The difficulty with this site is that it is greasy and acidic at once. The target offers a helical surface with an exposed tryptophan and other hydrophobic side chains, but aspartates and glutamates surround them. A binder has to bury nonpolar surface there and still satisfy polar groups at the edge, without parking negative charge next to negative charge.

The target is a phage transcriptional regulator of the ArpU family from Ligilactobacillus equi, possibly just one domain of it. The binder is a nanobody. Everything below is computed: the structures are predictions, and each verdict rests on a model's score for the interface, not on a lab assay.

Target sequence: MIFDEVDQKKTADKVDTFFKKDYERLKVMASVSIGSSSYGERVSESKLNGQEERYTRKAWASQIVEAVQTAINSCDERCKNLLELRYLKNYAVWQVAQNIGYSDSMYHQLRRKACNQFADAFEVVAEPLLGDDSDLHVYK

Starting nanobody: EVQLVESGGGLVQAGGSLRLFCAASGFTISGHTMAWLRQAPGKRREWVALIFVNGGTYYADSVKDRFTISRDNAKNTVSLQMNSLKPEDTAIYFCARLSIFKDTLWGQGTQVTVSS

Predicted complex (target, then binder):
Amino acid sequence: MIFDEVDQKKTADKVDTFFKKDYERLKVMASVSIGSSSYGERVSESKLNGQEERYTRKAWASQIVEAVQTAINSCDERCKNLLELRYLKNYAVWQVAQNIGYSDSMYHQLRRKACNQFADAFEVVAEPLLGDDSDLHVYK
Amino acid sequence: EVQLVESGGGLVQAGGSLRLFCAASGFTISGHTMAWLRQAPGKRREWVALIFVNGGTYYADSVKDRFTISRDNAKNTVSLQMNSLKPEDTAIYFCARLSIFKDTLWGQGTQVTVSS
Repeated sequence: MIFDEVDQKKTADKVDTFFKKDYERLKVMASVSIGSSSYGERVSESKLNGQEERYTRKAWASQIVEAVQTAINSCDERCKNLLELRYLKNYAVWQVAQNIGYSDSMYHQLRRKACNQFADAFEVVAEPLLGDDSDLHVYK
Repeated sequence: EVQLVESGGGLVQAGGSLRLFCAASGFTISGHTMAWLRQAPGKRREWVALIFVNGGTYYADSVKDRFTISRDNAKNTVSLQMNSLKPEDTAIYFCARLSIFKDTLWGQGTQVTVSS
């Protein structure tokens, strides 16, 4: 039997890191606007290099955020629900498991499945915009 | 080895036009979002234009309708057509490859000087 080319455990770990680190940074970039912020966030001039630069960087980040949301929405309902609770609403692991009615073991199995579905969907959705950055898989 | 090399800079009179080129080697631009940035003397580097893999473009307001970013995947180049140049456009112009995961890859820059 030929082994699967994708390492599902490592792929799920990469997806987890992407949501906790890269996606959070992209959301901040996408939300920055001139003269106002719906989040109450203060942004120093030294971080953004001027207002015109902020508009261009915001456009790039906004397209990526939209692609992420589209990819989540294309996952199976249980996987989508896990991804939304864990990564968009920032529920702790035990809160997600309680909300979906799963044991700790069943949660981790579903998380692996959900993260791998996300990686598959994100590659399809994001490739036209981001090319190589669309591939979150880790290969054996 | 992965690099970007800008060319086409020079001295031009206000109202004139100039076309910058960026040649990529060691990777193909077809899989990447590409951008032009610029740095005027004493100022921070600012984003000028970007182009996605599918050809979608975005521009800074100060250059919109005067500058055009384009990509030629067959030649592995990105270009910036700059029309109606103003002294305020005087800067070193940099080509960049953007990535969510990797550090931005920069070219060495090419000087554009617009005289009045």

Numbering runs sequentially along each chain, so it won't match the usual antibody schemes. In the starting model, the binder's CDR2 lay over target residues W60, Q63 and P128 to L130. Its CDR3 reached F18, D22, I64 and D133, and CDR1 sat by L129 and D132. Substitutions were tried one mutant at a time, each on the best design so far.

## S99->E

Binder residue S99 sits in CDR3, where its small hydroxyl side chain hydrogen-bonded to target D133. This substitution put a longer, acidic side chain in its place.

With S99->E, the binder likely ranked far below the best design so far, so S99 was kept. The model gave E99 no settled position, so its contacts can't be read. A plausible reason is that a bulkier, negatively charged group was a poor fit beside the acidic D133.

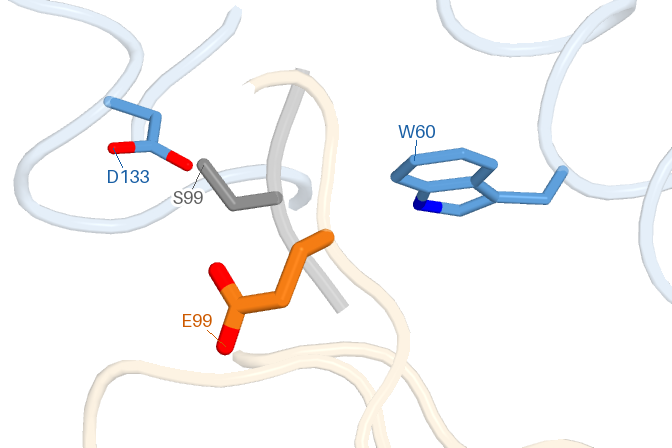
S99->E in close-up, with the old side chain in gray, the new one in orange, and target residues W60 and D133 in blue. Dashes in these pictures mark polar contacts in a single prediction; the text follows the consensus of the predictions, so the two can differ.

## L50->Y + S99->Y

This mutant changed two binder positions. L50, in CDR2, made nonpolar contact with target T56, while S99 in CDR3 held its hydrogen bond to D133. Both became tyrosine, which is large and aromatic with a polar tip.

Predicted binding to the target came out as a large loss relative to the best design so far, and neither substitution was carried forward. Neither tyrosine was placed reliably. Added bulk at two spots may have been too much, but the pair can't say which one did the harm.

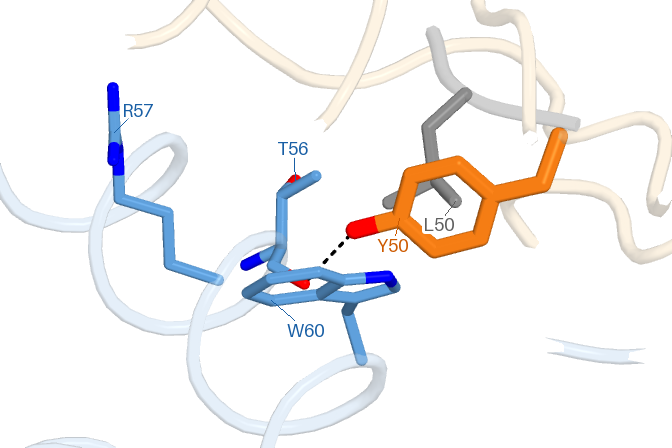
L50->Y in close-up, with target residues T56, R57 and W60.

## T57->A

T57 is also in CDR2, but it had no steady contact with the target. Alanine removes its hydroxyl and leaves a small, nonpolar side chain.

Versus the best design so far, T57->A was predicted to bind better, and it became the new best. A57 had no steady target contact either, so the interface doesn't explain the gain.

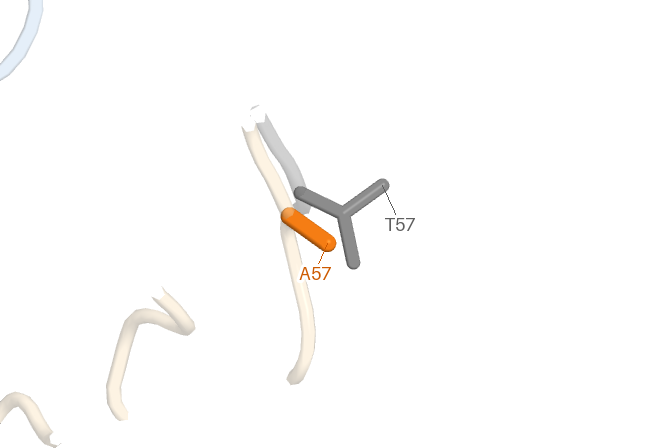
T57->A in close-up, with no target residue close enough to be drawn.

## S99->N

Back at S99, still hydrogen-bonded to target D133, the substitution was asparagine: neutral, polar and somewhat larger than serine.

With S99->N, the binder likely ranked far below the best design so far, and serine stayed. N99 still hydrogen-bonded to D133, so the loss can't be put down to that bond disappearing. Asparagine's extra size is a possible cause, though the listed contacts don't prove it.

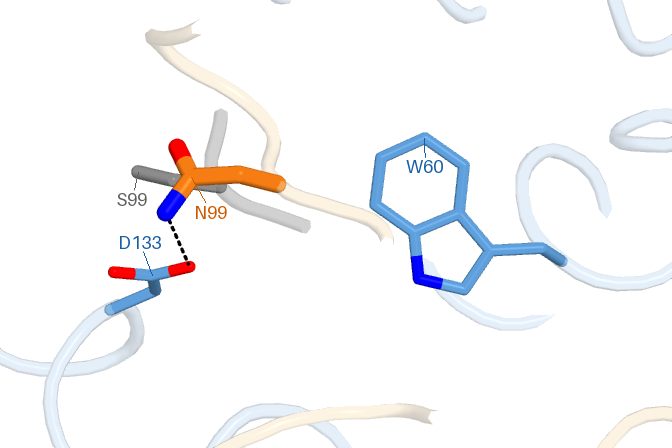
S99->N in close-up, with target residues W60 and D133.

## F52->M

F52 is the CDR2 aromatic that lay against target residues W60, Q63 and L129. Methionine is also hydrophobic, but it is flexible and has no ring.

The predicted result for binding was a large loss relative to the best design so far, so F52 was retained. M52 still touched W60 and Q63 but no longer L129. Binder Y58 picked up a hydrogen bond to Q63, which evidently didn't compensate. The likely reason is the loss of the flat aromatic ring.

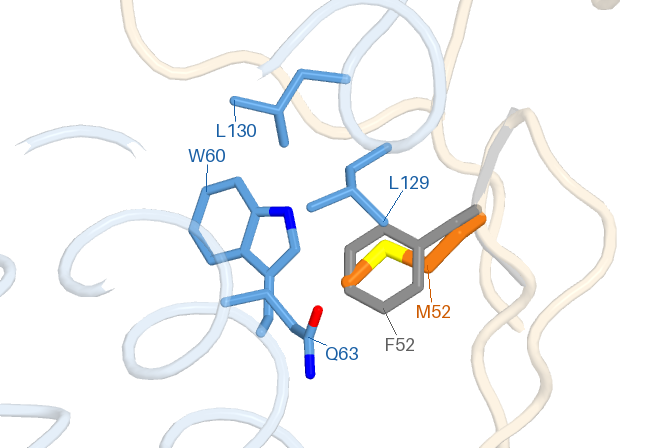
F52->M in close-up, with target residues W60, Q63, L129 and L130.

## H32->S

H32, in CDR1, rested against target D132. Serine is much smaller and can't carry histidine's partial positive charge.

Versus the best design so far, H32->S was predicted to bind about equally well, and the histidine was kept. S32 had no steady target contact, while Y58 gained a hydrogen bond to Q63. The H32 contact probably contributed little, or the new bond offset its loss.

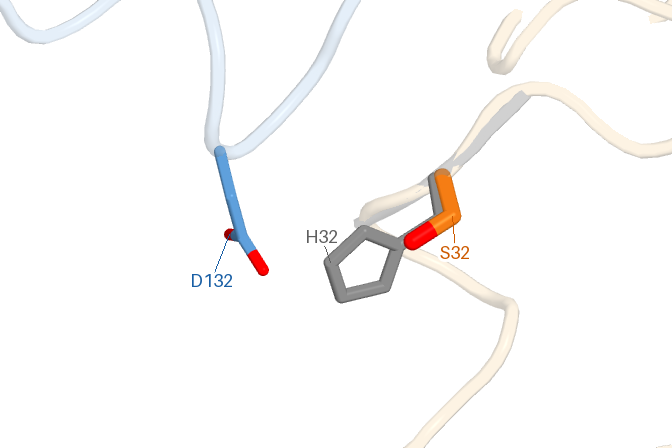
H32->S in close-up, with target residue D132.

## L50->F + L98->P

L50 in CDR2 and L98 in CDR3 both leaned on target W60. One substitution enlarged the side chain at 50; the other put a rigid proline at 98.

With L50->F + L98->P, the binder likely ranked below the best design so far, and both leucines stayed. F50 actually spread over T56, A59 and W60, but P98 kept only marginal contact with W60 and D133. Nearby, V53 gained a backbone-to-backbone hydrogen bond with P128, and Y58 traded A59 for Q63. The weakened contact at 98 may be to blame, but the two changes weren't separated.

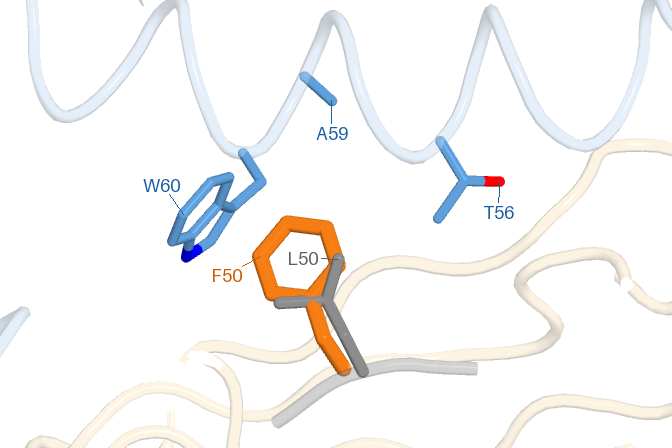
L50->F in close-up, with target residues T56, A59 and W60.

## L50->T + F52->L

Both positions are in CDR2. L50 contacted target W60, and F52 covered W60, Q63 and L129. The mutant had a smaller, more polar residue at 50 and a nonaromatic one at 52.

Predicted binding showed a large loss against the best design so far, and neither change was kept. The model settled on no position for T50 or L52. Less hydrophobic surface near W60 is a reasonable explanation, without assigning blame to either substitution.

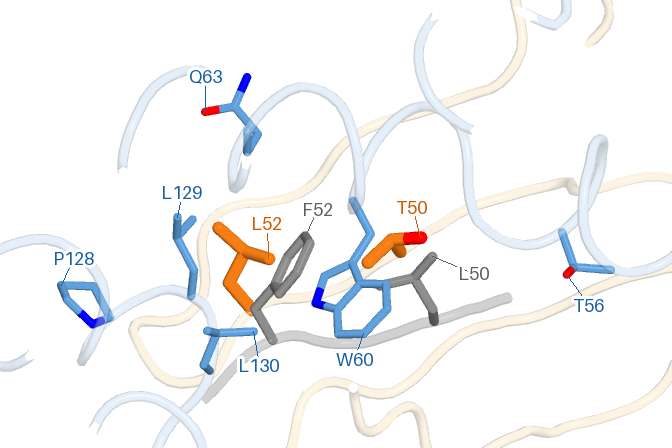
F52->L and L50->T in close-up, with target residues T56, W60, Q63, P128, L129 and L130.

## S99->L

S99 still had its hydrogen bond to target D133. Leucine is larger and wholly nonpolar.

Versus the best design so far, S99->L was predicted to bind far worse, so serine remained. L99 had no reliable placement. Its side chain can't hydrogen-bond to D133, and it is also bulkier, so either property could have hurt.

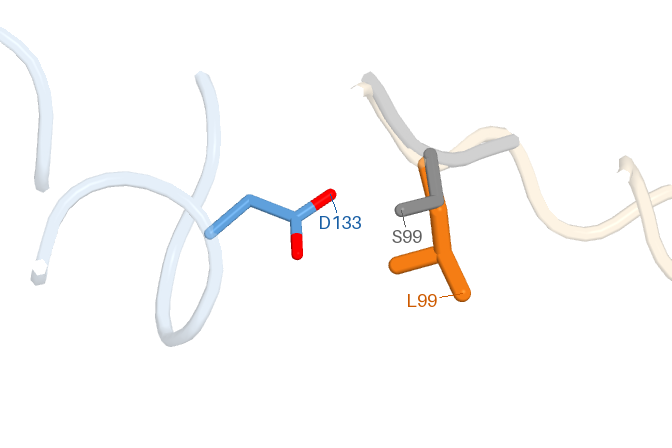
S99->L in close-up, with target residue D133.

## T33->N

T33, in CDR1, used its side chain to hydrogen-bond to the backbone of target L129. Asparagine is polar too, but it carries an amide instead of threonine's hydroxyl and methyl.

With T33->N, the binder likely ranked far below the best design so far, and threonine stayed. N33 wasn't positioned with confidence. Being polar was apparently not enough; the different size and shape may have disturbed the fit.

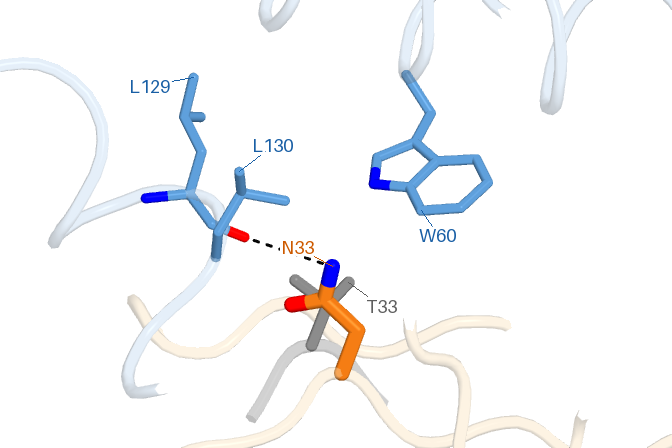
T33->N in close-up, with target residues W60, L129 and L130.

## T28->A + F101->Y

T28, in CDR1, had no steady target contact. F101, in CDR3, lay against target residues F18, D22, D133 and L136. Alanine trimmed the first, and tyrosine added a hydroxyl to the second.

Predicted binding to the target was a gain over the best design so far, and both substitutions were carried forward. Y101 kept all four contacts and added a side-chain hydrogen bond to the backbone of D133. F52 also reached L130. The new bond is a sensible candidate for the gain, but T28->A came along with it, so the credit is unresolved.

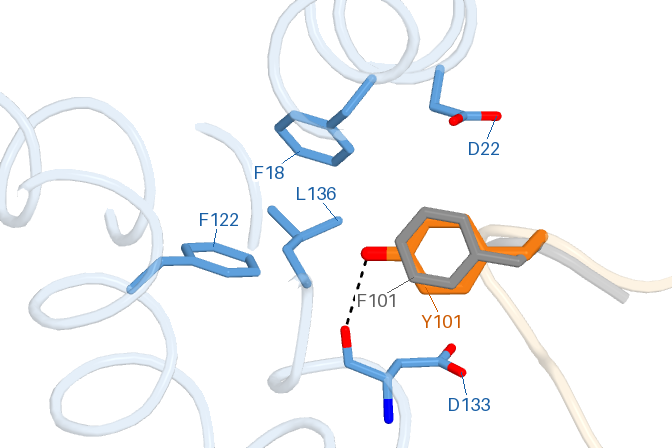
F101->Y in close-up, with target residues F18, D22, F122, D133 and L136.

## F52->W

By now F52 covered target residues W60, Q63, L129 and L130. Tryptophan is larger but still aromatic.

Versus the best design so far, F52->W was predicted to bind about equally well, and phenylalanine was retained. W52 touched the same four residues, and neighboring V53 added contact with G131. Keeping an aromatic ring probably preserved what mattered here.

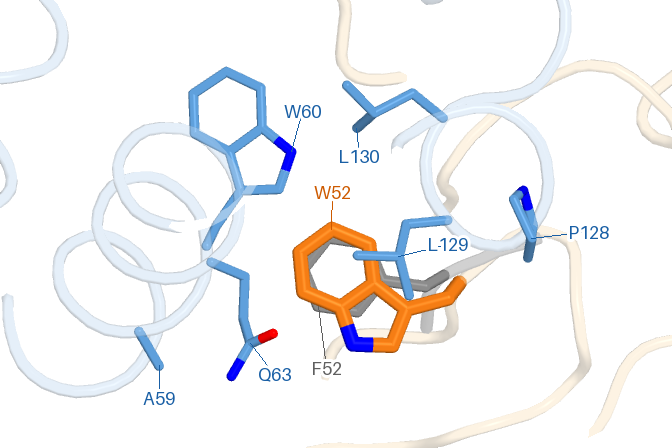
F52->W in close-up, with target residues A59, W60, Q63, P128, L129 and L130.

## I100->Y

I100, in CDR3, nestled among target residues F18, D22, L26, I64 and D133, and its backbone hydrogen-bonded to D133. Tyrosine is bigger, aromatic and partly polar.

With I100->Y, the binder likely ranked far below the best design so far, so isoleucine stayed. Y100 gained contact with W60 and L130 and a side-chain hydrogen bond to the D133 backbone, but lost I64. Meanwhile F52 lost L130, and Y101 lost F18 and D22. The larger ring probably disrupted its neighbors' contacts.

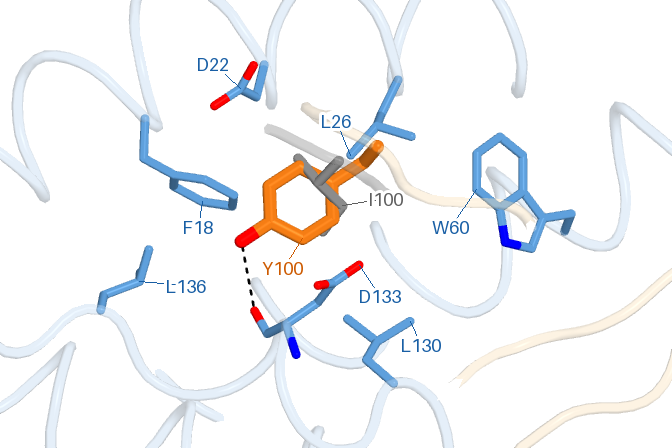
I100->Y in close-up, with target residues F18, D22, L26, W60, L130, D133 and L136.

## L50->H

L50 now lay against target residues T56 and W60. Histidine keeps a flat ring but adds hydrogen-bonding ability.

Predicted binding was a gain over the best design so far, and H50 was carried forward. It contacted A59 and W60 and hydrogen-bonded to Q63. Binder L37 took up contact with T56 and W47 with A59, while Y58 let go of A59. The likely benefit was a polar bond gained without giving up W60.

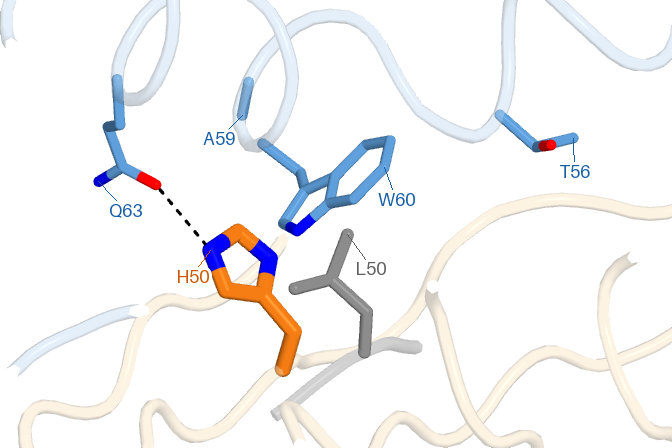
L50->H in close-up, with target residues T56, A59, W60 and Q63.

## F52->L

F52 still covered target residues W60, Q63, L129 and L130. This mutant tested leucine there on its own.

Versus the best design so far, F52->L was predicted to bind far worse, and phenylalanine stayed. L52 touched only P128 and L129. T33 gained a hydrogen bond to W60, but that didn't rescue the mutant. Losing the aromatic ring, and with it the W60 contact, is the likely reason.

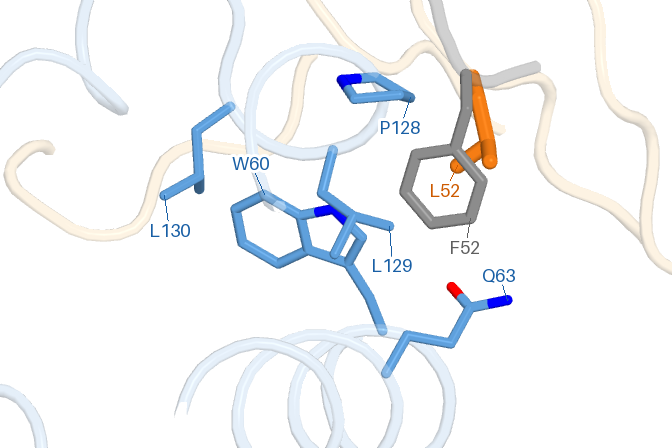
F52->L in close-up, with target residues W60, Q63, P128, L129 and L130.

## Where it ended up

The overall best was the L50->H mutant, which also carried T57->A, T28->A and F101->Y. It was predicted to rank far better than the starting nanobody.

Final nanobody: EVQLVESGGGLVQAGGSLRLFCAASGFAISGHTMAWLRQAPGKRREWVAHIFVNGGAYYADSVKDRFTISRDNAKNTVSLQMNSLKPEDTAIYFCARLSIYKDTLWGQGTQVTVSS

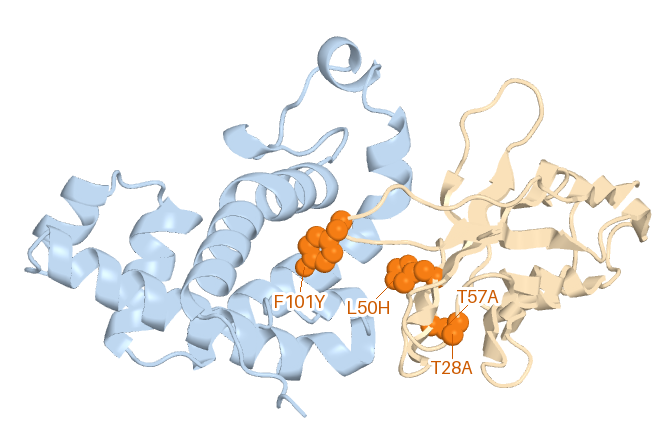
The whole final complex, with the target in pale blue, the binder in pale orange, and side chains that differ from the start as orange spheres.

## What this target wants from a binder

The predictions favor an aromatic side chain at binder position 52, against target W60, Q63, L129 and L130. Phenylalanine and tryptophan ranked about the same, while methionine and leucine each fell far behind.

At 50, they favor histidine, which can touch W60 and hydrogen-bond to Q63. Tyrosine, phenylalanine and threonine were tried there only alongside other changes, so their own effects are unknown.

At 99, keep the small serine facing D133. Glutamate, asparagine and leucine all did far worse, so avoid bulk there even when it is polar; an acid has the added problem of like charge. At 33, threonine was strongly favored over asparagine, and at 100, isoleucine over tyrosine.

Tyrosine at 101 looks promising for its bond to the D133 backbone, though it was tested only with T28->A. Leucine at 98 touches W60 and is worth keeping, but the case against proline is likewise tied to a second change. Position 32 seems tolerant, since serine did about as well as histidine. Alanine at 57 was favored for reasons the contacts don't show.

In short, the predictions favor aromatic cover over W60, a compact CDR3 beside D133, and polar groups that bond without crowding their neighbors.